User: The target is the aspartate carbamoyltransferase regulatory chain: MKQLKVDAIKDGTVIDHIPAGKAMKVLNILKLKDSDVVMVGVNLASRKFAKKDLIKIENRELSGDEVDRIALIAPDANISIIRNFEVVKKSEVNIPEKLSAIIVCQNHKCITNTEPVTTCFYVEARNPIMVRCHYCEKSFGADEIKIAGIPVLAVN

The starting nanobody, numbered sequentially along its chain: QVQLQESGGGLVQPGGSLRLSCAASGDTFGITLTGWYRQAPGHQRELVAVKIGESLRLYTESVKGRFTISRDNARKMVYLQMNSLKPEDTAVYYCNAFALMKGPRYSYFAEYWGQGTQVTVSS

In silico complex, binder last:
């Protein structure tokens, strides 16, 4: 049983290749509690590449929605699932073309802000990221995107 | 809205200490996490410390045991106590916070940054 030097993690998740300056944004999405065991760090790069941030979380695997939110913030991130001190899965995140219930529309007149309508955004561009609201048809860039505090779903 | 202002930077000798302060103003009730980044000339912004909730505190490896993040809710202050300072700690230090803001129908997370305070650890 040979541990990678990043871990004493028996079970959990490693989020790697987070762009510099974005680690706190990822931590905010994870909605961590005082009882969580979390480590943060800078993943050293070669002299030709910028350093990236990383987060390790014990006893936590991410939902598809959490991965989608991370992909929106850190589109080049890798997610490694650790079980019994072993990396059992490592995958790159992918921004889906359609983002449901994840982004709040900043147009206060948008129907999603006045009625119980699930938000829906389409990715128009990736570098830099641009998203377009399905309902009001306004577009928002990376610095304008507001991630919902709870999923923005239609109410029964 | 939240505004953040750092203070407490300055010139210090290796092995010395500084306490950085971050004053938060505006609608600070919704702050969910606070933290500190630093950026040296020619380098990318680097995470230093994060405080989440009441007791969860995270530090990058290079500052563990030397730096302590804390928060005084009554004074609306976030602090970074920096001990055993080294020349490689020289950087501009930025306060960062996330707050849960209330929109017309839904809540959302908003990010705020301070303007930065210079820390210089001589020779």
């Amino acid at each position: 049983m040979k541990q990678l030097k990043v871990d004493a993690i028996k079970d959990g998740t490693v989020i790697d290749h987070i762009p510099a300056g974005k680690a706190m944004k990822v931590l905010n999405i994870l909605k961590l509690k005082d009882s969580d065991v979390v480590m943060v760090g800078v993943n050293l790069a070669s002299r030709k590449f910028a350093k990236k941030d990383l987060i390790k979380i014990e006893n936590r695997e991410l939902s598809g929605d959490e991965v989608d939110r991370i992909a929106l913030i850190a589109p080049d991130a890798n997610i490694s699932i650790i079980r019994n001190f072993e990396v059992v899965k490592k995958s790159e995140v992918n921004i889906p073309e359609k983002l449901s219930a994840i982004i709040v529309c900043q147009n206060h007149k948008c129907i999603t802000n006045t009625e119980p309508v699930t938000t829906c955004f389409y990715v128009e561009a990736r570098n830099p990221i641009m998203v377009r609201c399905h309902y009001c048809e306004k577009s928002f860039g990376a610095d304008e995107i507001k991630i919902a505090g709870i999923p923005v779903l239609a109410v029964n | 809205q939240v505004q953040l202002q750092e203070s407490g930077g300055g010139l210090v000798q290796p092995g010395g200490s500084l306490r950085l302060s971050c004053a938060a103003s505006g609608d600070t009730f919704g702050i969910t996490l606070t933290g500190w980044y630093r950026q040296a000339p020619g380098h990318q912004r680097e995470l230093v410390a994060v405080k989440i909730g009441e007791s969860l505190r995270l530090y990058t490896e290079s500052v563990k045991g030397r730096f302590t993040i804390s928060r005084d809710n009554a004074r609306k202050m976030v602090y970074l106590q920096m001990n055993s300072l080294k020349p490689e700690d020289t950087a501009v230090y930025y306060c960062n916070a996330f707050a849960l803001m209330k929109g017309p129908r839904y809540s959302y997370f908003a990010e705020y940054w301070g303007q930065g305070t210079q820390v210089t650890v001589s020779s």

Reply: Every structure here is computed rather than measured, as is every gain, loss or tie in binding.

User: What do the nanobody edits N96→F and F98→W do?

Reply: Predicted binding is much weaker. Both CDR3 residues originally rest against target M24, with F98 also reaching target K25 and N28. The variant has no reliable pose, so crowding by the larger rings is only a guess.

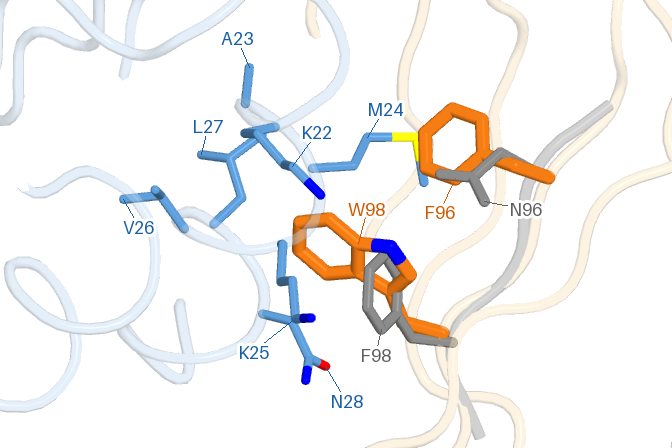
N96→F and F98→W overlaid on the parent's pose near target M24, K25 and N28, with old side chains gray, new ones orange and target residues blue. The close-ups each come from a single predicted structure, whose polar contacts are dashed; a bond that most other predictions lack is treated as absent in the text.

User: How about E54→A, N96→L and F109→Y?

Reply: Predicted binding is essentially unchanged, so the parent sequence stays. In CDR2, A54 forms a backbone hydrogen bond to target D34. In CDR3, L96 still meets target M24, and Y109 extends to target I29 and K31. Losses elsewhere, including framework Q44's bond to target K51, may offset these additions.

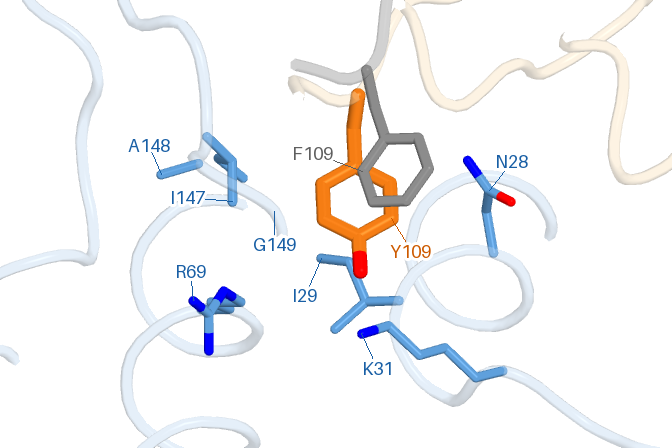
F109→Y beside target N28, I29, K31 and I147.

User: And V50→D, L56→F and Y59→F?

Reply: This is expected to be a much weaker binder. In CDR2, V50 lies against target M24 and L27, whereas D50 keeps only M24, and a charge probably suits that greasy patch poorly. Positions 56 and 59 make little contact either way. Framework Y37 also loses its hydrogen bonds to the target backbone at G21 and M24.

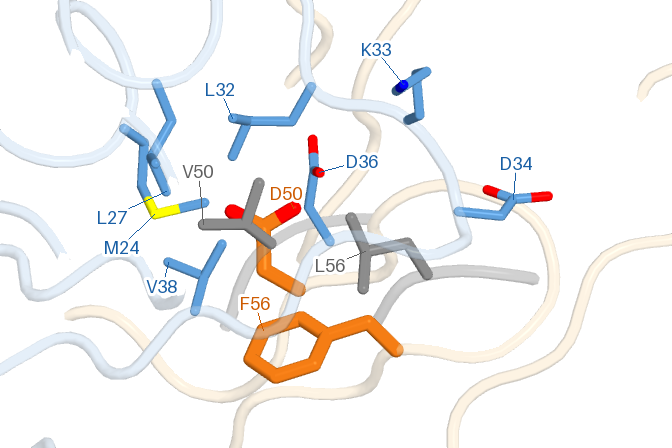
V50→D and L56→F near target M24, L27 and V38.

User: What happens with L33→S, Y106→F and Y108→H?

Reply: The round gives much weaker predicted binding. CDR1's L33 covers target M24 and N28, while serine only hydrogen-bonds to N28. In CDR3, F106 adds target T119 and H108 keeps target K146. The nanobody's Y37 loses its backbone anchors, and reduced nonpolar cover on M24 may contribute too.

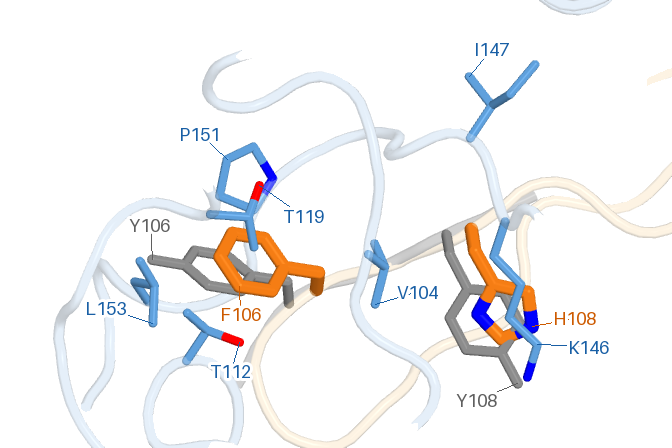
Y106→F and Y108→H near target V104, T119 and K146.

User: What about L33→F with E54→T?

Reply: Predicted binding is weaker. F33 trades target M24 for L27, and T54 gains hydrogen bonds to target D34. Those apparently fail to make up for leaving M24 and losing the bonds from framework Y37.

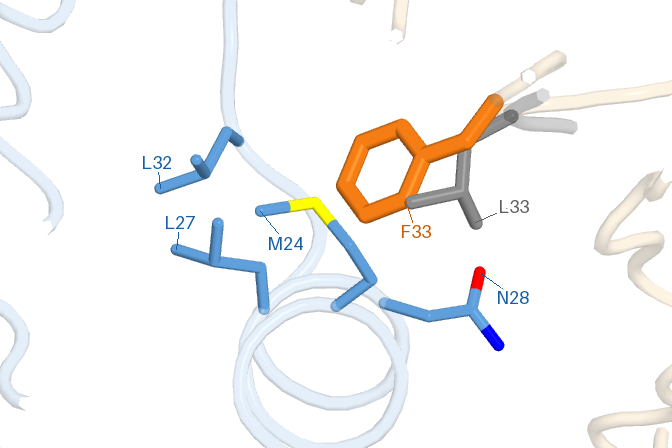
L33→F beside target M24, L27 and N28.

User: How do S55→K, G103→I and F109→D fare?

Reply: The variant is expected to be a stronger binder, and it becomes the parent sequence. Where F109 lay against target N28, A148 and G149, D109 hydrogen-bonds to N28 and forms a salt bridge with target K31. The nanobody's E111 also pairs with target K25. K55 retains a backbone bond to target D34, and CDR3's I103 brushes target V104 and N113. Matching the lysines with acids plausibly helps, though no edit is isolated.

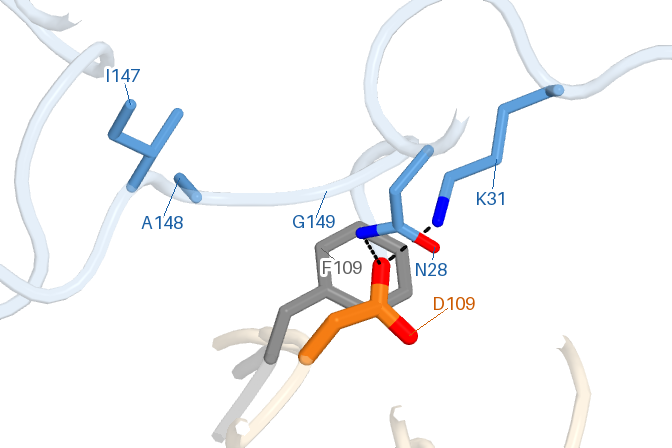
F109→D beside target N28, K31 and I147.

User: What comes of G53→Y and D109→K?

Reply: Binding is predicted to be weaker. In CDR2, Y53 adds contacts along target L32 to D34, but K109 gives up the bond to target N28 and the salt bridge to K31. Placing like charges together probably costs more than the tyrosine supplies.

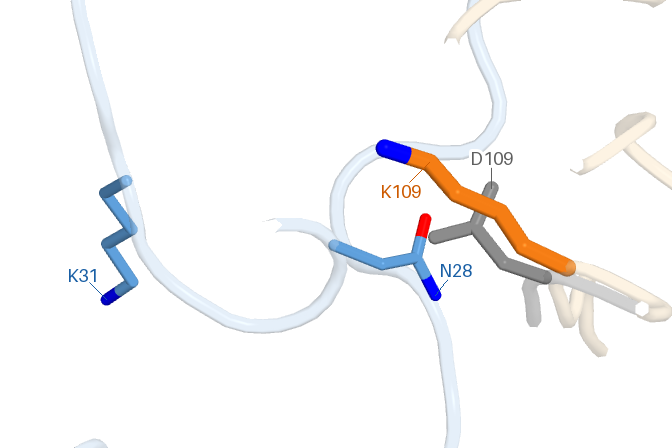
D109→K beside target N28 and K31.

User: And I52→L with F98→W?

Reply: Expect a weaker binder from this prediction. CDR2's L52 still touches target L32, and W98 has the same neighbours as phenylalanine. However, framework Y37 and Q44 lose bonds to target M24 and K51, suggesting that the new shapes disturb the wider fit.

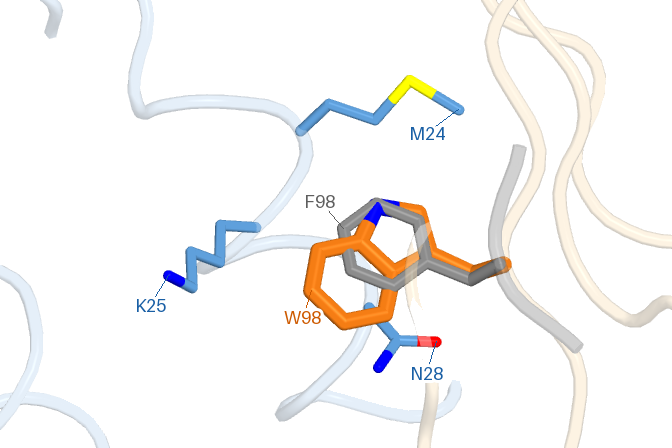
F98→W against target M24, K25 and N28.

User: What do G53→K and R105→M do?

Reply: Predicted binding holds level, and the parent sequence is kept. K53 only grazes target L32 to D34. In CDR3, M105 keeps target P116 but loses arginine's bond to the target E115 backbone, which therefore seems dispensable.

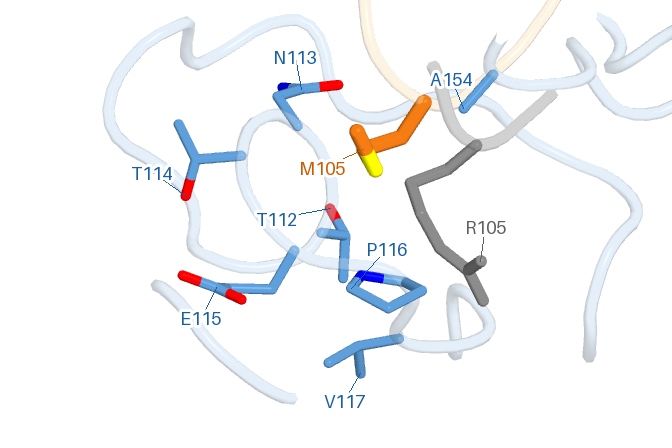
R105→M near target E115, P116 and A154.

User: How about T34→Q, E54→Q and D109→L?

Reply: This one is expected to be a weaker binder. The glutamines leave contacts much as they were. L109 rests on target N28 but can neither hydrogen-bond to it nor pair with target K31, and the bridge from the nanobody's E111 to target K25 disappears. That again suggests the acid is useful.

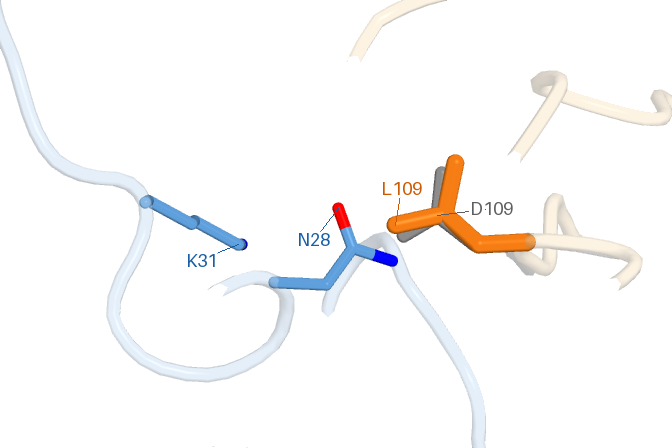
D109→L beside target N28 and K31.

User: What about L33→I, F98→I and R105→G?

Reply: Predicted binding is about the same, so none is carried forward. Both isoleucines preserve their predecessors' contacts around target M24 and N28. G105 lets go of target E115 and P116, further evidence that this side chain matters little.

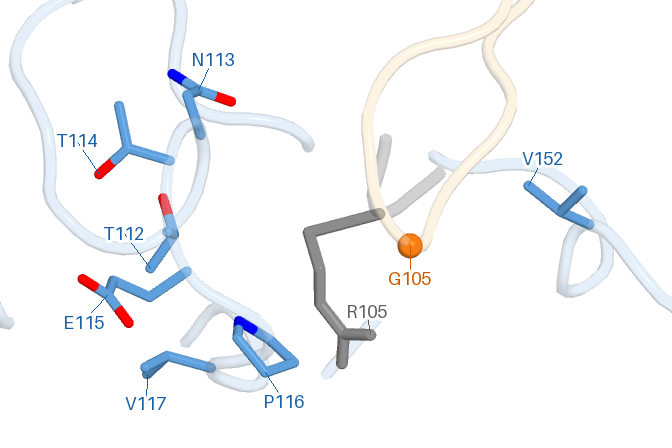
R105→G near target E115, P116 and V152.

User: And T34→V, I52→T and F98→I?

Reply: Predicted binding is stronger, making this the new parent sequence. I98 keeps target M24, K25 and N28, CDR1's V34 still only skims M24, and T52 loosens its contact with target L32. These contacts hardly explain the gain. CDR3 may settle better, since its D109 gains a backbone bond to target I147 and its Y106 reaches target T112.

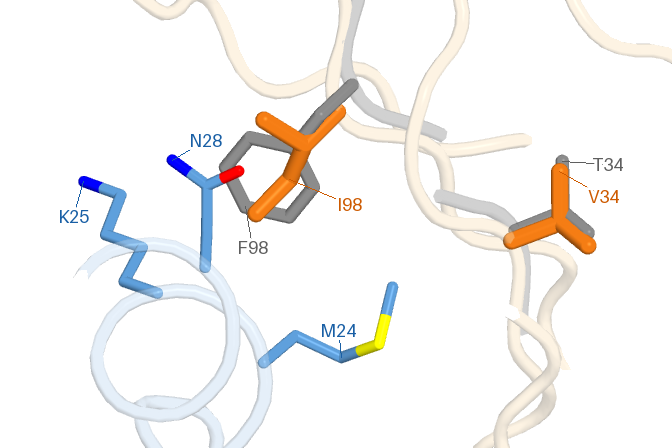
F98→I and T34→V near target M24, K25 and N28.

User: What follows from A97→D, S107→G and Y108→H?

Reply: The result is expected to be a much weaker binder. In the parent's CDR3, A97 lies near target M24, S107 hydrogen-bonds to the target backbone at G149 and I150, and Y108 leans on target K146. No dependable pose emerges for the variant, so the cause is uncertain.

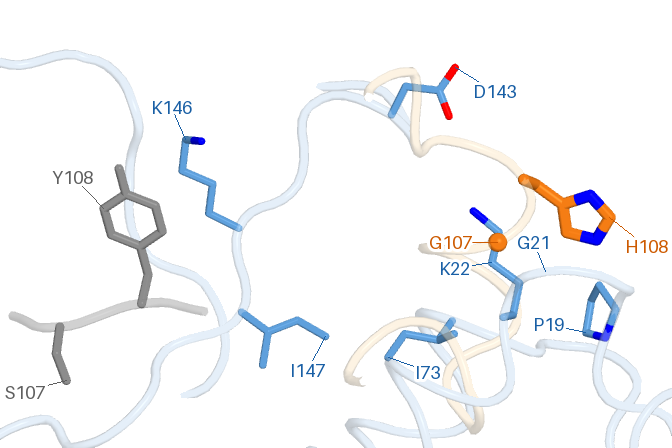
S107→G and Y108→H overlaid on the parent's pose, with target K22, K146 and I147.

User: How do L33→I and P104→G fare?

Reply: Together they give stronger predicted binding and become the parent sequence. I33 keeps leucine's contacts with target M24, L27 and N28, while G104 barely reaches target N113. The nanobody's T32 regains a bond to N28, and its I103 settles against target V104 and Q106. Replacing rigid proline may free CDR3 to adjust, although the edits are not separated.

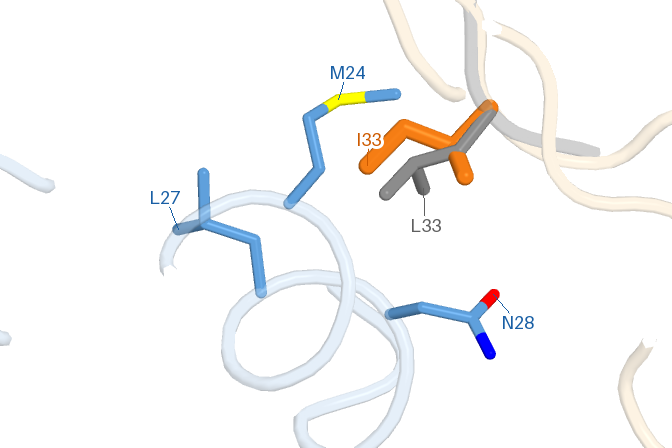
L33→I against target M24, L27 and N28.

User: What about V50→H and S107→I?

Reply: Predicted binding is much weaker. The pose shifts, and H50 loses target L27. I107 keeps the backbone bond to target G149 but drops serine's bonds to P151 and V152. Both sites may be too tight for larger side chains.

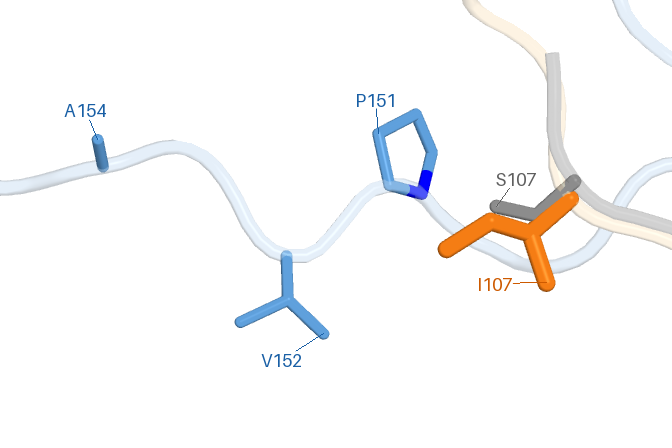
S107→I near target P151, V152 and A154.

User: And V50→T with I103→K?

Reply: There is no clear change in predicted binding, and the parent sequence stands. T50 also loses target L27, so that loss alone cannot explain the rounds with aspartate and histidine; keeping valine's shape without a charge may matter more. K103 exchanges contacts with target H108 and N113 for a bond to the target Q106 backbone.

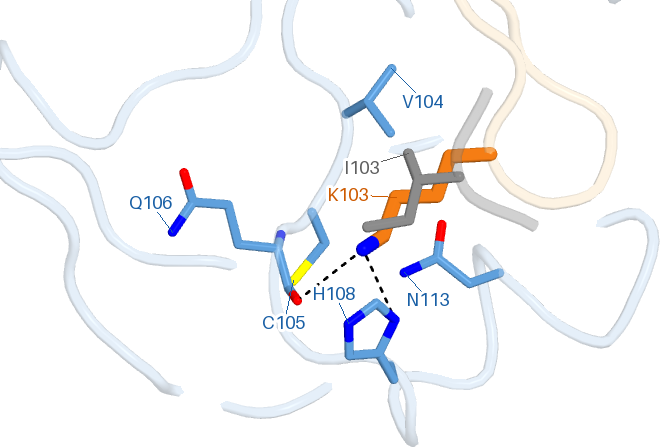
I103→K near target V104, Q106 and H108.

User: What do I33→T, I103→Y and Y108→A do?

Reply: The variant is expected to be a weaker binder. T33 hydrogen-bonds to target N28 but loses L27. Y103 leaves the patch around target V104 for K146, and A108 is too short to press on either as tyrosine did. Lost packing is a likely cause.

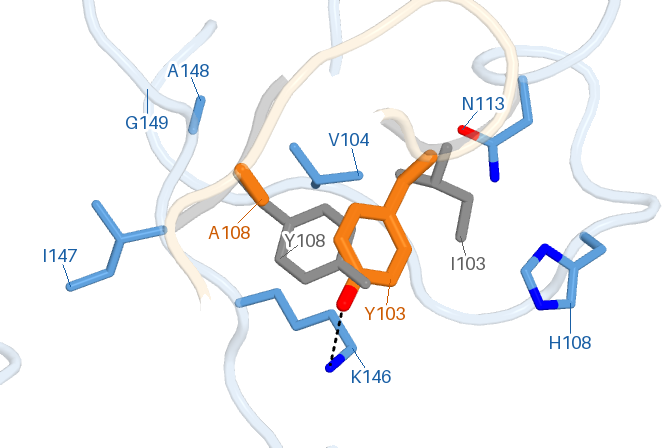
I103→Y and Y108→A near target V104, H108 and K146.

User: How about G35→N and G53→I?

Reply: Predicted binding comes out much weaker. CDR1's N35 presses on target M24, which glycine only grazed, and I53 makes no lasting contact. The nanobody's I33 loses target L27 and its Y37 loses target G21, so the added bulk may pry this region apart.

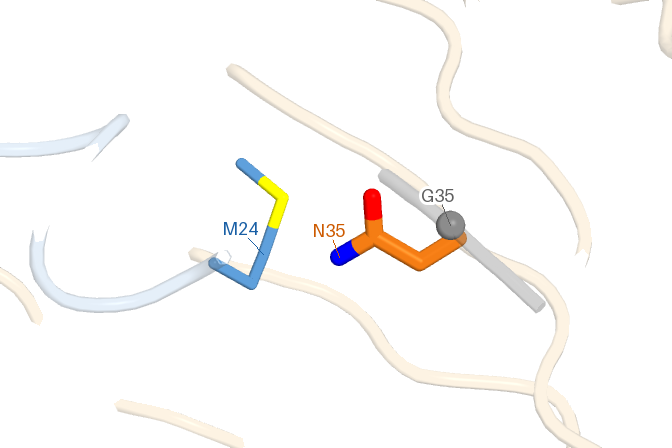
G35→N beside target M24.

User: Which design is best overall, and what does this target want?

Reply: The best carries L33→I, T34→V, I52→T, S55→K, F98→I, G103→I, P104→G and F109→D, and is expected to be a much stronger binder than the start: QVQLQESGGGLVQPGGSLRLSCAASGDTFGITIVGWYRQAPGHQRELVAVKTGEKLRLYTESVKGRFTISRDNARKMVYLQMNSLKPEDTAVYYCNAIALMKIGRYSYDAEYWGQGTQVTVSS

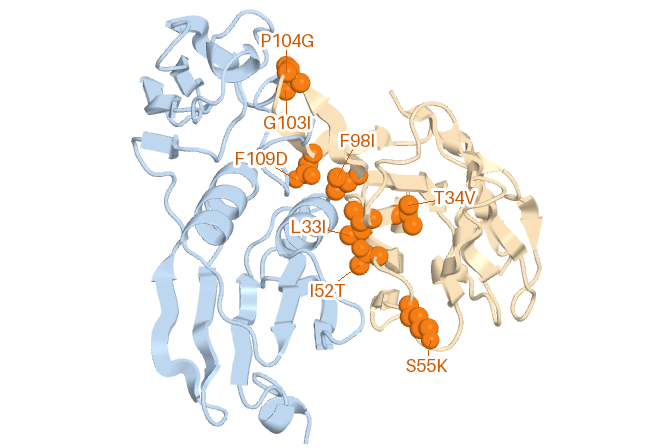
The final complex, with the target pale blue, the nanobody pale orange and side chains that differ from the start as orange spheres.

The predictions favor compact, largely nonpolar cover on the target helix bearing M24, L27 and N28, supplied by the nanobody's I33, V50 and I98, with its Y37 bonded to the target backbone. They favor acids at nanobody positions 109 and 111, facing target K31 and K25, and CDR2 backbone bonds to target D34. In CDR3, they favor small, polar S107 along target G149 to V152, with I103, Y106 and Y108 packed around target V104. Nanobody position 105 appears tolerant.

Although edits come in groups, the predictions argue against tryptophan at nanobody position 98, added bulk at 35, aspartate or histidine at 50, small polar residues or phenylalanine at 33, replacing S107 or Y108, and exchanging D109 for lysine or leucine.